# Substitutions in a minibinder against a MarR repressor

The site on MarR, a DNA-binding transcriptional repressor from Eubacteriales, posed a mixed chemical problem. Its helices presented methionines and other nonpolar side chains beside arginine, histidine and glutamate, so a binder had to cover greasy surface while accommodating charge. Computation, rather than measurement, supplied every structure and every judgment of whether binding rose, fell or held.

Target sequence: MAEPNQRSKVMGLICDLFSLGMEIQELYLKNSKYKELSMSEMHVIEAVYLEPEATMTNVARRLMVTVGTLTTSVNRIVQKGFLERHKSPTDKRIVLLALTLKGRDALSIHEQFHQRLERIILAPFEGDDYEWVLDRLSVIYRNMQKQRLIYLKQYENKHSK

Starting binder: ERLFDPSSGIGERLARFFRESREEFRRLYQETGDPARAFRTMLERQSDKFELNPVEIAILGLILFKIMLRMPP

Here is the predicted structure of the unmutated complex.
Amino acid sequence: MAEPNQRSKVMGLICDLFSLGMEIQELYLKNSKYKELSMSEMHVIEAVYLEPEATMTNVARRLMVTVGTLTTSVNRIVQKGFLERHKSPTDKRIVLLALTLKGRDALSIHEQFHQRLERIILAPFEGDDYEWVLDRLSVIYRNMQKQRLIYLKQYENKHSK
Amino acid sequence: ERLFDPSSGIGERLARFFRESREEFRRLYQETGDPARAFRTMLERQSDKFELNPVEIAILGLILFKIMLRMPP
């Protein structure tokens, strides 16, 4: 049996990584030229960008918040100049959200953070650790070959003709 | 219930694991306003429910970390 402490240590480290990720994400934004944005507001901007048809309902669904909660955030973001509202060209009763030029620039800074975080996460696995990854994959492959042999023998015994 | 138990569909169980993880994180976050605590509580509960071993916690936890770091606070 695995020790209870092994599970707790892995759990603790993963949770500490998440907490640290939250902190450095916020610091990156606060050190940027868009420090007036909260992380919450940045994620709303991102959600609007990702949504093919960015209605309040669709953006709220993507963010897993109520439309009421989203309305407050969107009003602030529009006032700050990162988003704008416009009517759908196919149905003027529908209001769509879109990024302004300022909003797109803010989103690019957010994407730069995530690219940097990806490099930080992957760095321990570069160079010599690549060979370690190949070795671990080779072990898995050999174990699967052993299992194939077991199942082939079982199949042959059941279907000896 | 083990996540990789062949007694039922593994793909279906993985889909359920990720769906429930997202739902639990959102609910806990909305209740507390504390994403770090929400993540910890969610990961603990899902790990217990699906009987994850330490290797599975590391792999699946890192995937959830990347997903939920991009979720709105």
């Amino acid at each position: 049996m695995a020790e209870p402490n092994q599970r707790s240590k892995v759990m603790g480290l993963i949770c500490d990584l998440f907490s640290l990720g939250m902190e450095i994400q916020e610091l990156y934004l606060k050190n940027s030229k868009y420090k007036e944005l909260s992380m919450s507001e940045m994620h709303v901007i991102e959600a609007v960008y990702l949504e093919p048809e960015a209605t309040m309902t669709n953006v709220a669904r993507r963010l897993m918040v109520t439309v009421g909660t989203l309305t407050t955030s969107v009003n602030r973001i529009v006032q700050k100049g990162f988003l704008e509202r416009h009517k759908s060209p196919t149905d003027k009763r529908i209001v769509l959200l879109a990024l302004t030029l300022k909003g797109r620039d803010a989103l690019s800074i957010h994407e730069q953070f995530h690219q940097r975080l990806e490099r930080i996460i992957l760095a321990p696995f570069e160079g010599d650790d690549y060979e370690w990854v190949l070795d671990r994959l080779s072990v898995i492959y050999r174990n699967m070959q052993k299992q194939r042999l077991i199942y082939l023998k079982q199949y042959e015994n059941k279907h000896s003709k | 219930e083990r996540l990789f138990d062949p007694s039922s569909g593994i793909g279906e169980r993985l889909a359920r694991f990720f769906r429930e993880s997202r739902e639990e994180f959102r609910r806990l976050y909305q209740e507390t306003g504390d994403p770090a605590r929400a993540f910890r509580t969610m990961l603990e509960r899902q790990s217990d429910k699906f009987e994850l071993n330490p290797v599975e916690i590391a792999i699946l936890g890192l995937i959830l970390f990347k997903i939920m770091l991009r979720m709105p606070p």

Each variant was built on the current lead, the best design to that point, and compared with it. All substitutions were in the binder.

## P54A and M68A

In binder helix 3, Pro54 lay against target Gln6 and Arg7, and Met68 against target Phe18. Computed binding went up with the two alanines, and the variant became the current lead. Both kept their contacts, while binder Ser47 and Leu52 gained backbone hydrogen bonds to target Arg7, and binder Pro35 reached target Phe18. Smaller residues may have allowed closer seating, though neither substitution was tested alone.

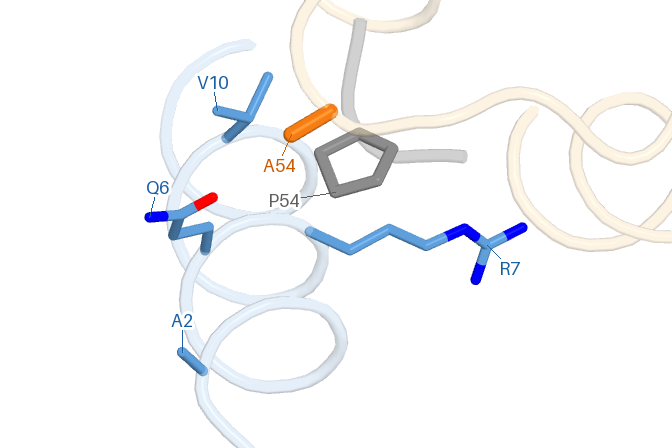
P54A beside target Gln6 and Arg7, with the old side chain gray, the new one orange and target residues blue. These views use one predicted model apiece and draw its polar contacts as dashes; the text goes by what most predictions agree on, which may be fewer bonds.

## L43H

Leu43, in binder helix 2, packed against target Met11 and Ile14. Histidine was predicted to be strongly deleterious. No reliable bound arrangement emerged, probably because a polar ring suited this nonpolar patch poorly.

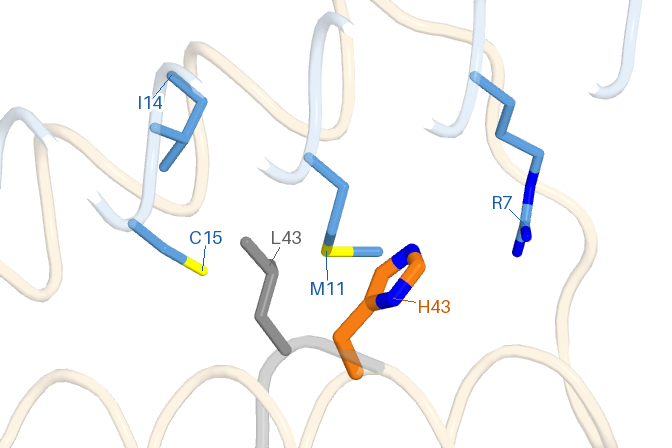
L43H laid onto the earlier pose, near target Met11 and Ile14.

## A36Y and L62R

Binder Ala36 grazed target Phe18, Ser19 and Met22, while binder Leu62 rested on target Ile14. Predicted affinity fell sharply, and the binder could not be placed with confidence. Crowding by tyrosine or burial of arginine's charge could each have been responsible.

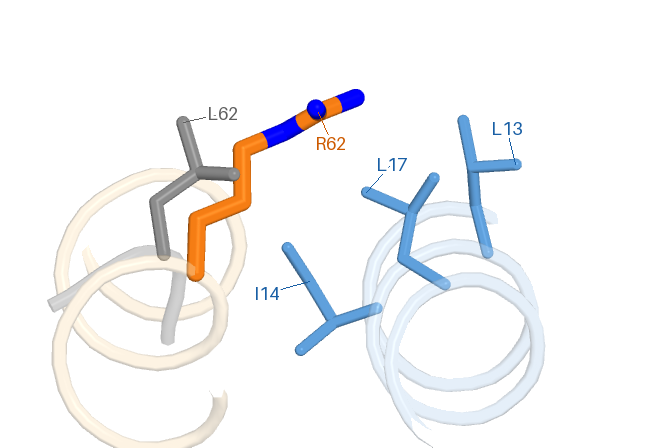
L62R laid onto the earlier pose, near target Leu13, Ile14 and Leu17.

## L62G

This substitution removed the helix 3 side chain that covered target Ile14. Computed binding dropped steeply. Glycine hardly reached Ile14, and binder Phe65 and Lys66 lost their packing on target Leu117 and Ile121, respectively. Leucine apparently supported neighboring contacts, and glycine may also have loosened the helix.

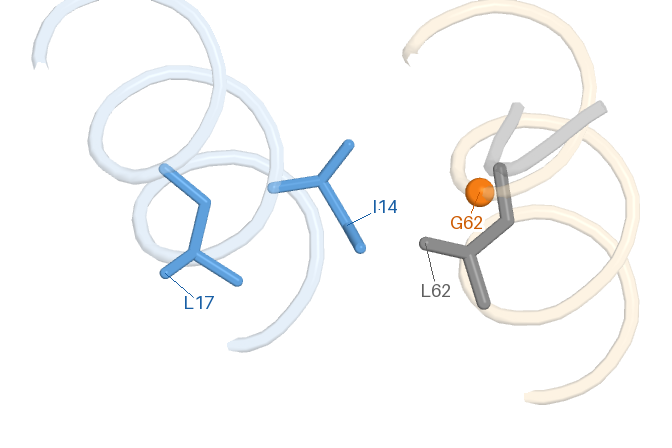
L62G near target Ile14 and Leu17.

## K66S and R70H

Binder Lys66 formed a salt bridge with target Glu118 and packed against it and Ile121. Binder Arg70 bridged target Glu46 and Glu111 and lay against His114. The pair was predicted to be highly deleterious, leaving no dependable pose. Losing two long cations beside three glutamates was a plausible cause.

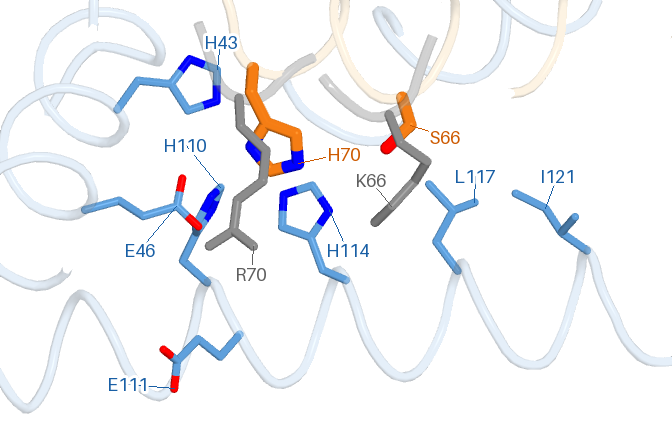
R70H and K66S near target Glu46, Glu111, His114 and Ile121.

## Q30R and A36S

Gln30, in binder helix 1, touched target Met64 and hydrogen-bonded to its backbone, while binder Ala36 skimmed target Phe18, Ser19 and Met22. Predicted affinity stayed about level, and the lead was unchanged. Arg30 kept the packing but lost the hydrogen bond, while Ser36 gained one to target Ser19. The effects could have cancelled, or both could have been small.

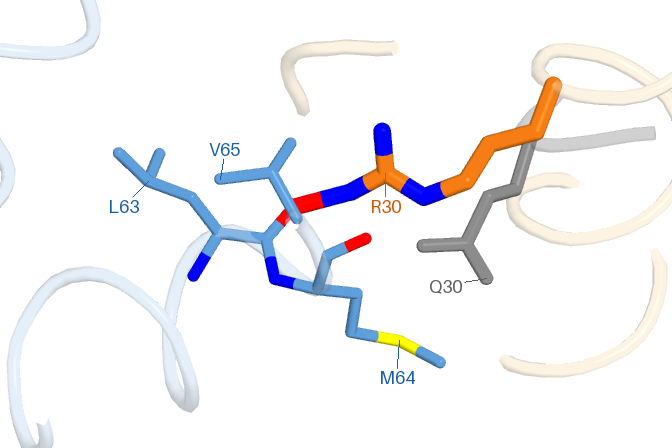
Q30R beside target Leu63, Met64 and Val65.

## R70N and P73Q

Binder Arg70 paired with target Glu46 and Glu111, and the binder's terminal Pro73 touched target Ser40. Computed binding went far down. No trustworthy pose remained to inspect. Asparagine lacked arginine's charge and reach, but a cost from replacing the proline could not be excluded.

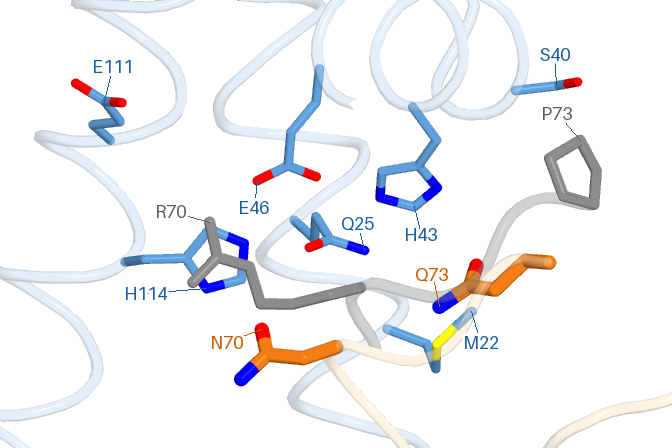
R70N and P73Q near target Ser40, His43, Glu46 and Glu111.

## E44D and I57A

Binder Glu44 lay on target Met11, and binder Ile57 spanned target Arg7, Val10 and Met11. Shortening both brought a large fall in predicted affinity. Asp44 still touched Met11, but Ala57 kept only that residue of its three, and binder Phe65 left target Leu117. The lost packing suggested that position 57 needed bulk, although aspartate may have contributed.

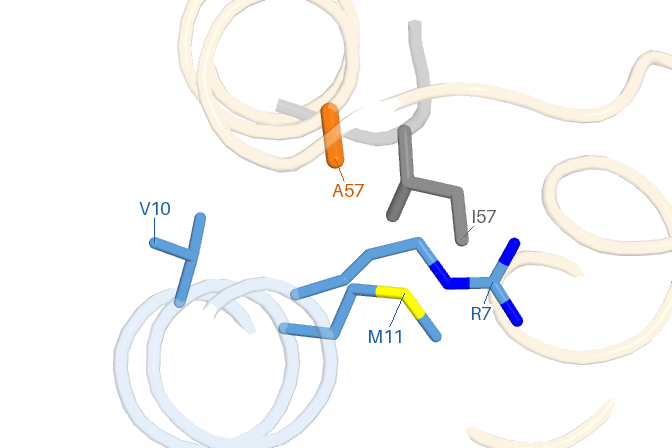
I57A beside target Arg7, Val10 and Met11.

## L43I and K66E

Binder Leu43 covered target Met11 and Ile14, and binder Lys66 engaged target Glu118 and Ile121. These substitutions were predicted to be severely deleterious, and the binder found no convincing placement. Glutamate probably repelled target Glu118, while isoleucine's branching near the backbone may have disturbed the packing.

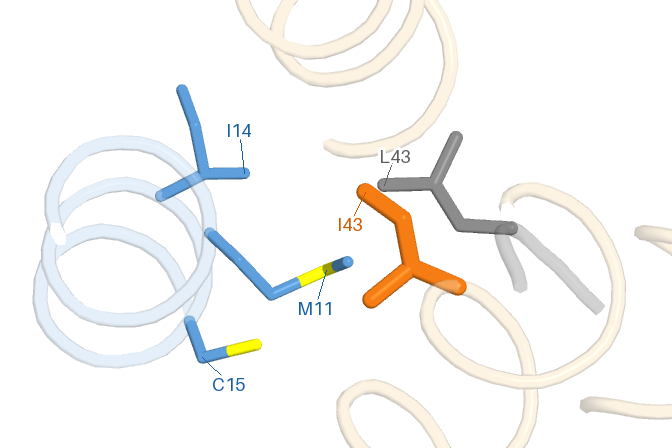
L43I near target Met11, Ile14 and Cys15.

## A36V and R40N

In binder helix 2, Ala36 sat at the edge of target Phe18, Ser19 and Met22, and Arg40 packed on target Cys15. Predicted affinity fell a long way. Val36 touched Ser19 and Asn40 retained Cys15, but binder Gln30 lost its hydrogen bond to target Met64. Binder Pro35 and Lys66 also parted from target Phe18 and Ile121, respectively. Either substitution might have shifted the whole binder.

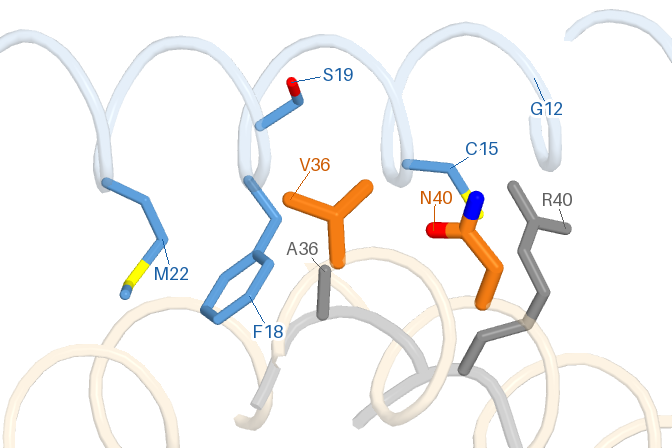
A36V and R40N near target Cys15, Phe18, Ser19 and Met22.

## A36S

Binder Ala36, with its faint contact to target Phe18, Ser19 and Met22, was now replaced alone. Serine was predicted to be neutral and was not adopted. It again hydrogen-bonded to target Ser19, perhaps only repaying the cost of shedding water. This implied that Q30R had also mattered little.

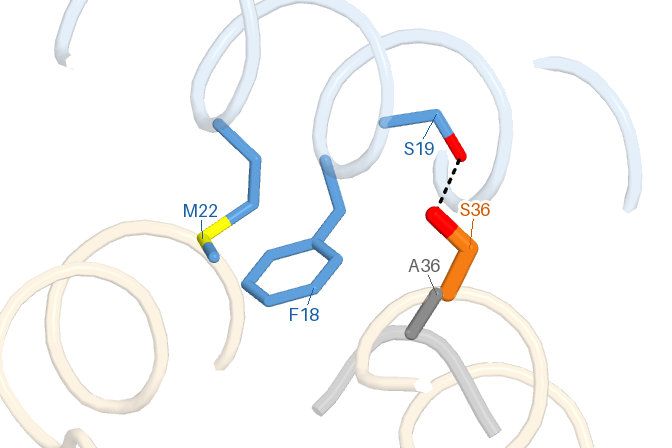
A36S beside target Phe18, Ser19 and Met22.

## I57L and K66E

Binder Ile57 contacted target Arg7, Val10 and Met11, while binder Lys66 paired with target Glu118 and touched Ile121. Computed binding declined markedly. Leu57 kept all three partners, but Glu66 lost both and merely brushed target Leu117. Binder Pro35 left target Phe18, and binder Ser47 lost its bond to target Arg7. Charge reversal was the likelier cause, although it was never isolated.

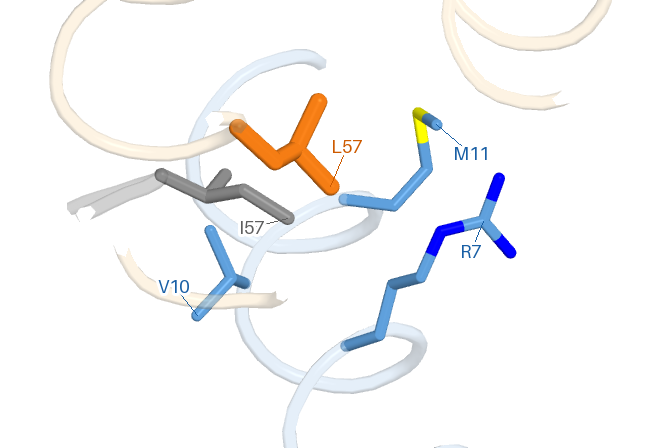
I57L beside target Arg7, Val10 and Met11.

## A36S and P72V

Binder Ala36 lightly touched target Phe18, Ser19 and Met22, and Pro72, in the binder's tail, rested on target Leu63. The combination was predicted to be beneficial and became the current lead.

Ser36 bonded to target Ser19, while Val72 packed on target Phe18 and Met22. Both Val72 and binder Arg70 made backbone hydrogen bonds to target His43. Binder Arg22 reached target Met64, though binder Pro35 and Leu69 lost contact with target Phe18. Since A36S alone had been neutral, valine probably drove the gain by letting the tail settle onto nonpolar surface.

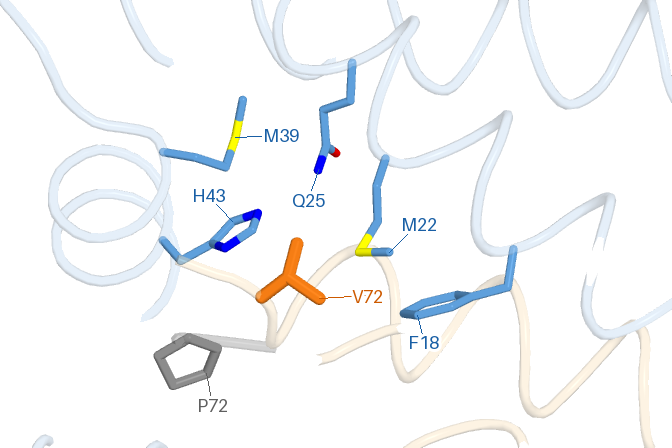
P72V near target Phe18, Met22 and His43, with the old binder laid onto the new pose.

## F50Y

Phe50, in binder helix 2, had no persistent contact with the target. Predicted affinity rose with tyrosine, and this variant took over as the current lead. Tyr50 made no lasting contact either, so the interface did not explain the gain.

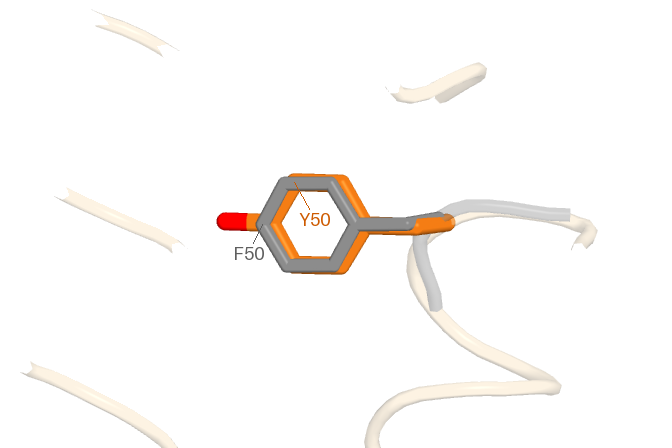
F50Y, with no target residue close enough to be drawn.

## A54P and K66L

Binder Ala54 touched target Gln6 and Arg7, and binder Lys66 engaged target Glu118 and Ile121. Computed binding went down substantially. Pro54 kept its contacts and Leu66 retained Ile121, but the salt bridge vanished. Binder Phe65 gained target Gly21, while backbone hydrogen bonds to target Arg7 (from binder Ser47 and Leu52) and His43 (from binder Arg70) disappeared. The Arg7 bonds had arrived with P54A and M68A, hinting that proline hindered them; the lost charge may also have mattered.

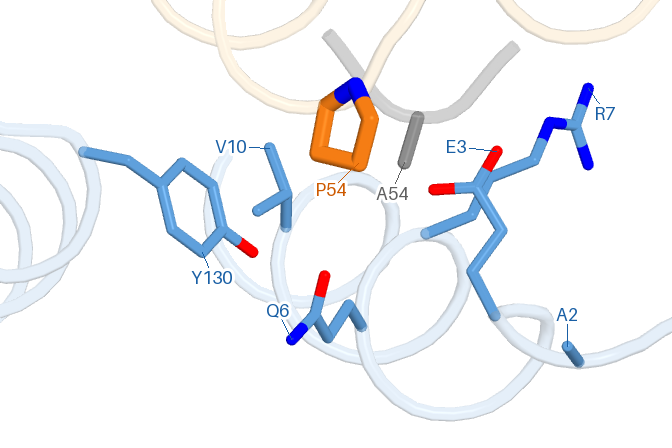
A54P near target Gln6, Arg7 and Val10.

## R70K and V72S

Binder Arg70 bridged target Glu46 and Glu111 and touched His114, while binder Val72 covered target Phe18 and Met22. Both bonded to target His43. Predicted affinity fell heavily. Lys70 lost Glu111 and Ser72 lost Phe18, though their other contacts survived. Arginine's broad charged group and valine's nonpolar bulk may both have been needed.

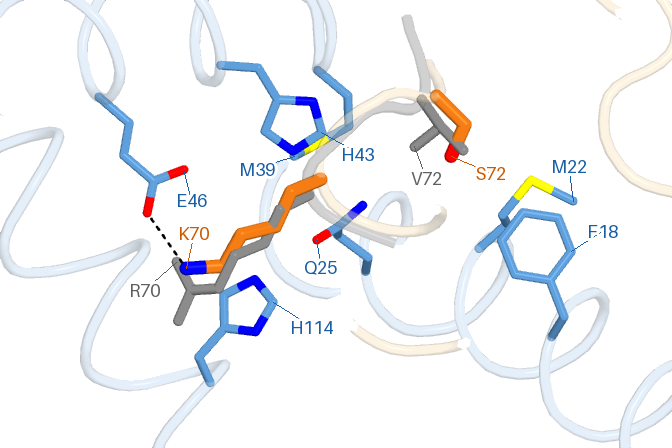
V72S and R70K near target Phe18, Met22, His43 and Glu46.

## What the target wanted

The best design carried A36S, F50Y, P54A, M68A and P72V. Its interface was modelled with confidence, and its predicted binding was far better than that of the starting binder.

Final binder: ERLFDPSSGIGERLARFFRESREEFRRLYQETGDPSRAFRTMLERQSDKYELNAVEIAILGLILFKIALRMVP

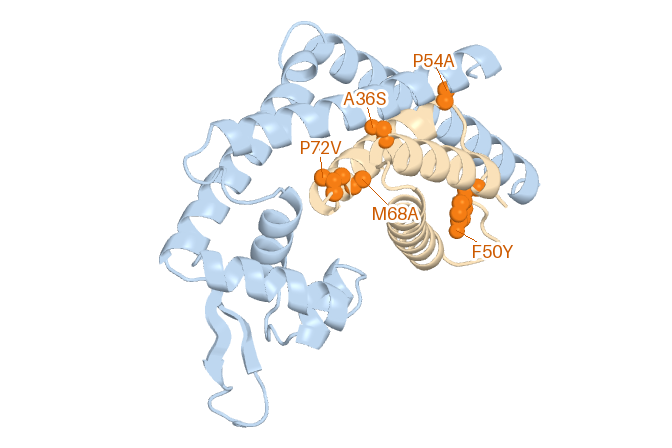
The final complex, with the target pale blue, the binder pale orange and side chains that differ from the start as orange spheres.

The predictions favored nonpolar coverage of the target helix running from Val10 to Met22. Binder Leu43 and Leu62, both on target Ile14, had the clearest support from single substitutions, with Ile57 and Val72 supported by pairs. Binder Phe39, Phe65 and Leu69 also covered this surface but were never varied.

Opposite target Glu46, Glu111 and Glu118, the predictions favored long cations, namely binder Arg70 and Lys66, although neither was changed alone. Alanine suited binder positions 54 and 68, either alanine or serine suited 36, and tyrosine was preferred at 50 for unexplained reasons. Backbone hydrogen bonds to target Arg7 and His43 accompanied gains.

The changes to avoid, by these predictions, were polar or undersized residues on the nonpolar patch, loss or reversal of charge facing the glutamates and, less certainly, bulk at binder position 36.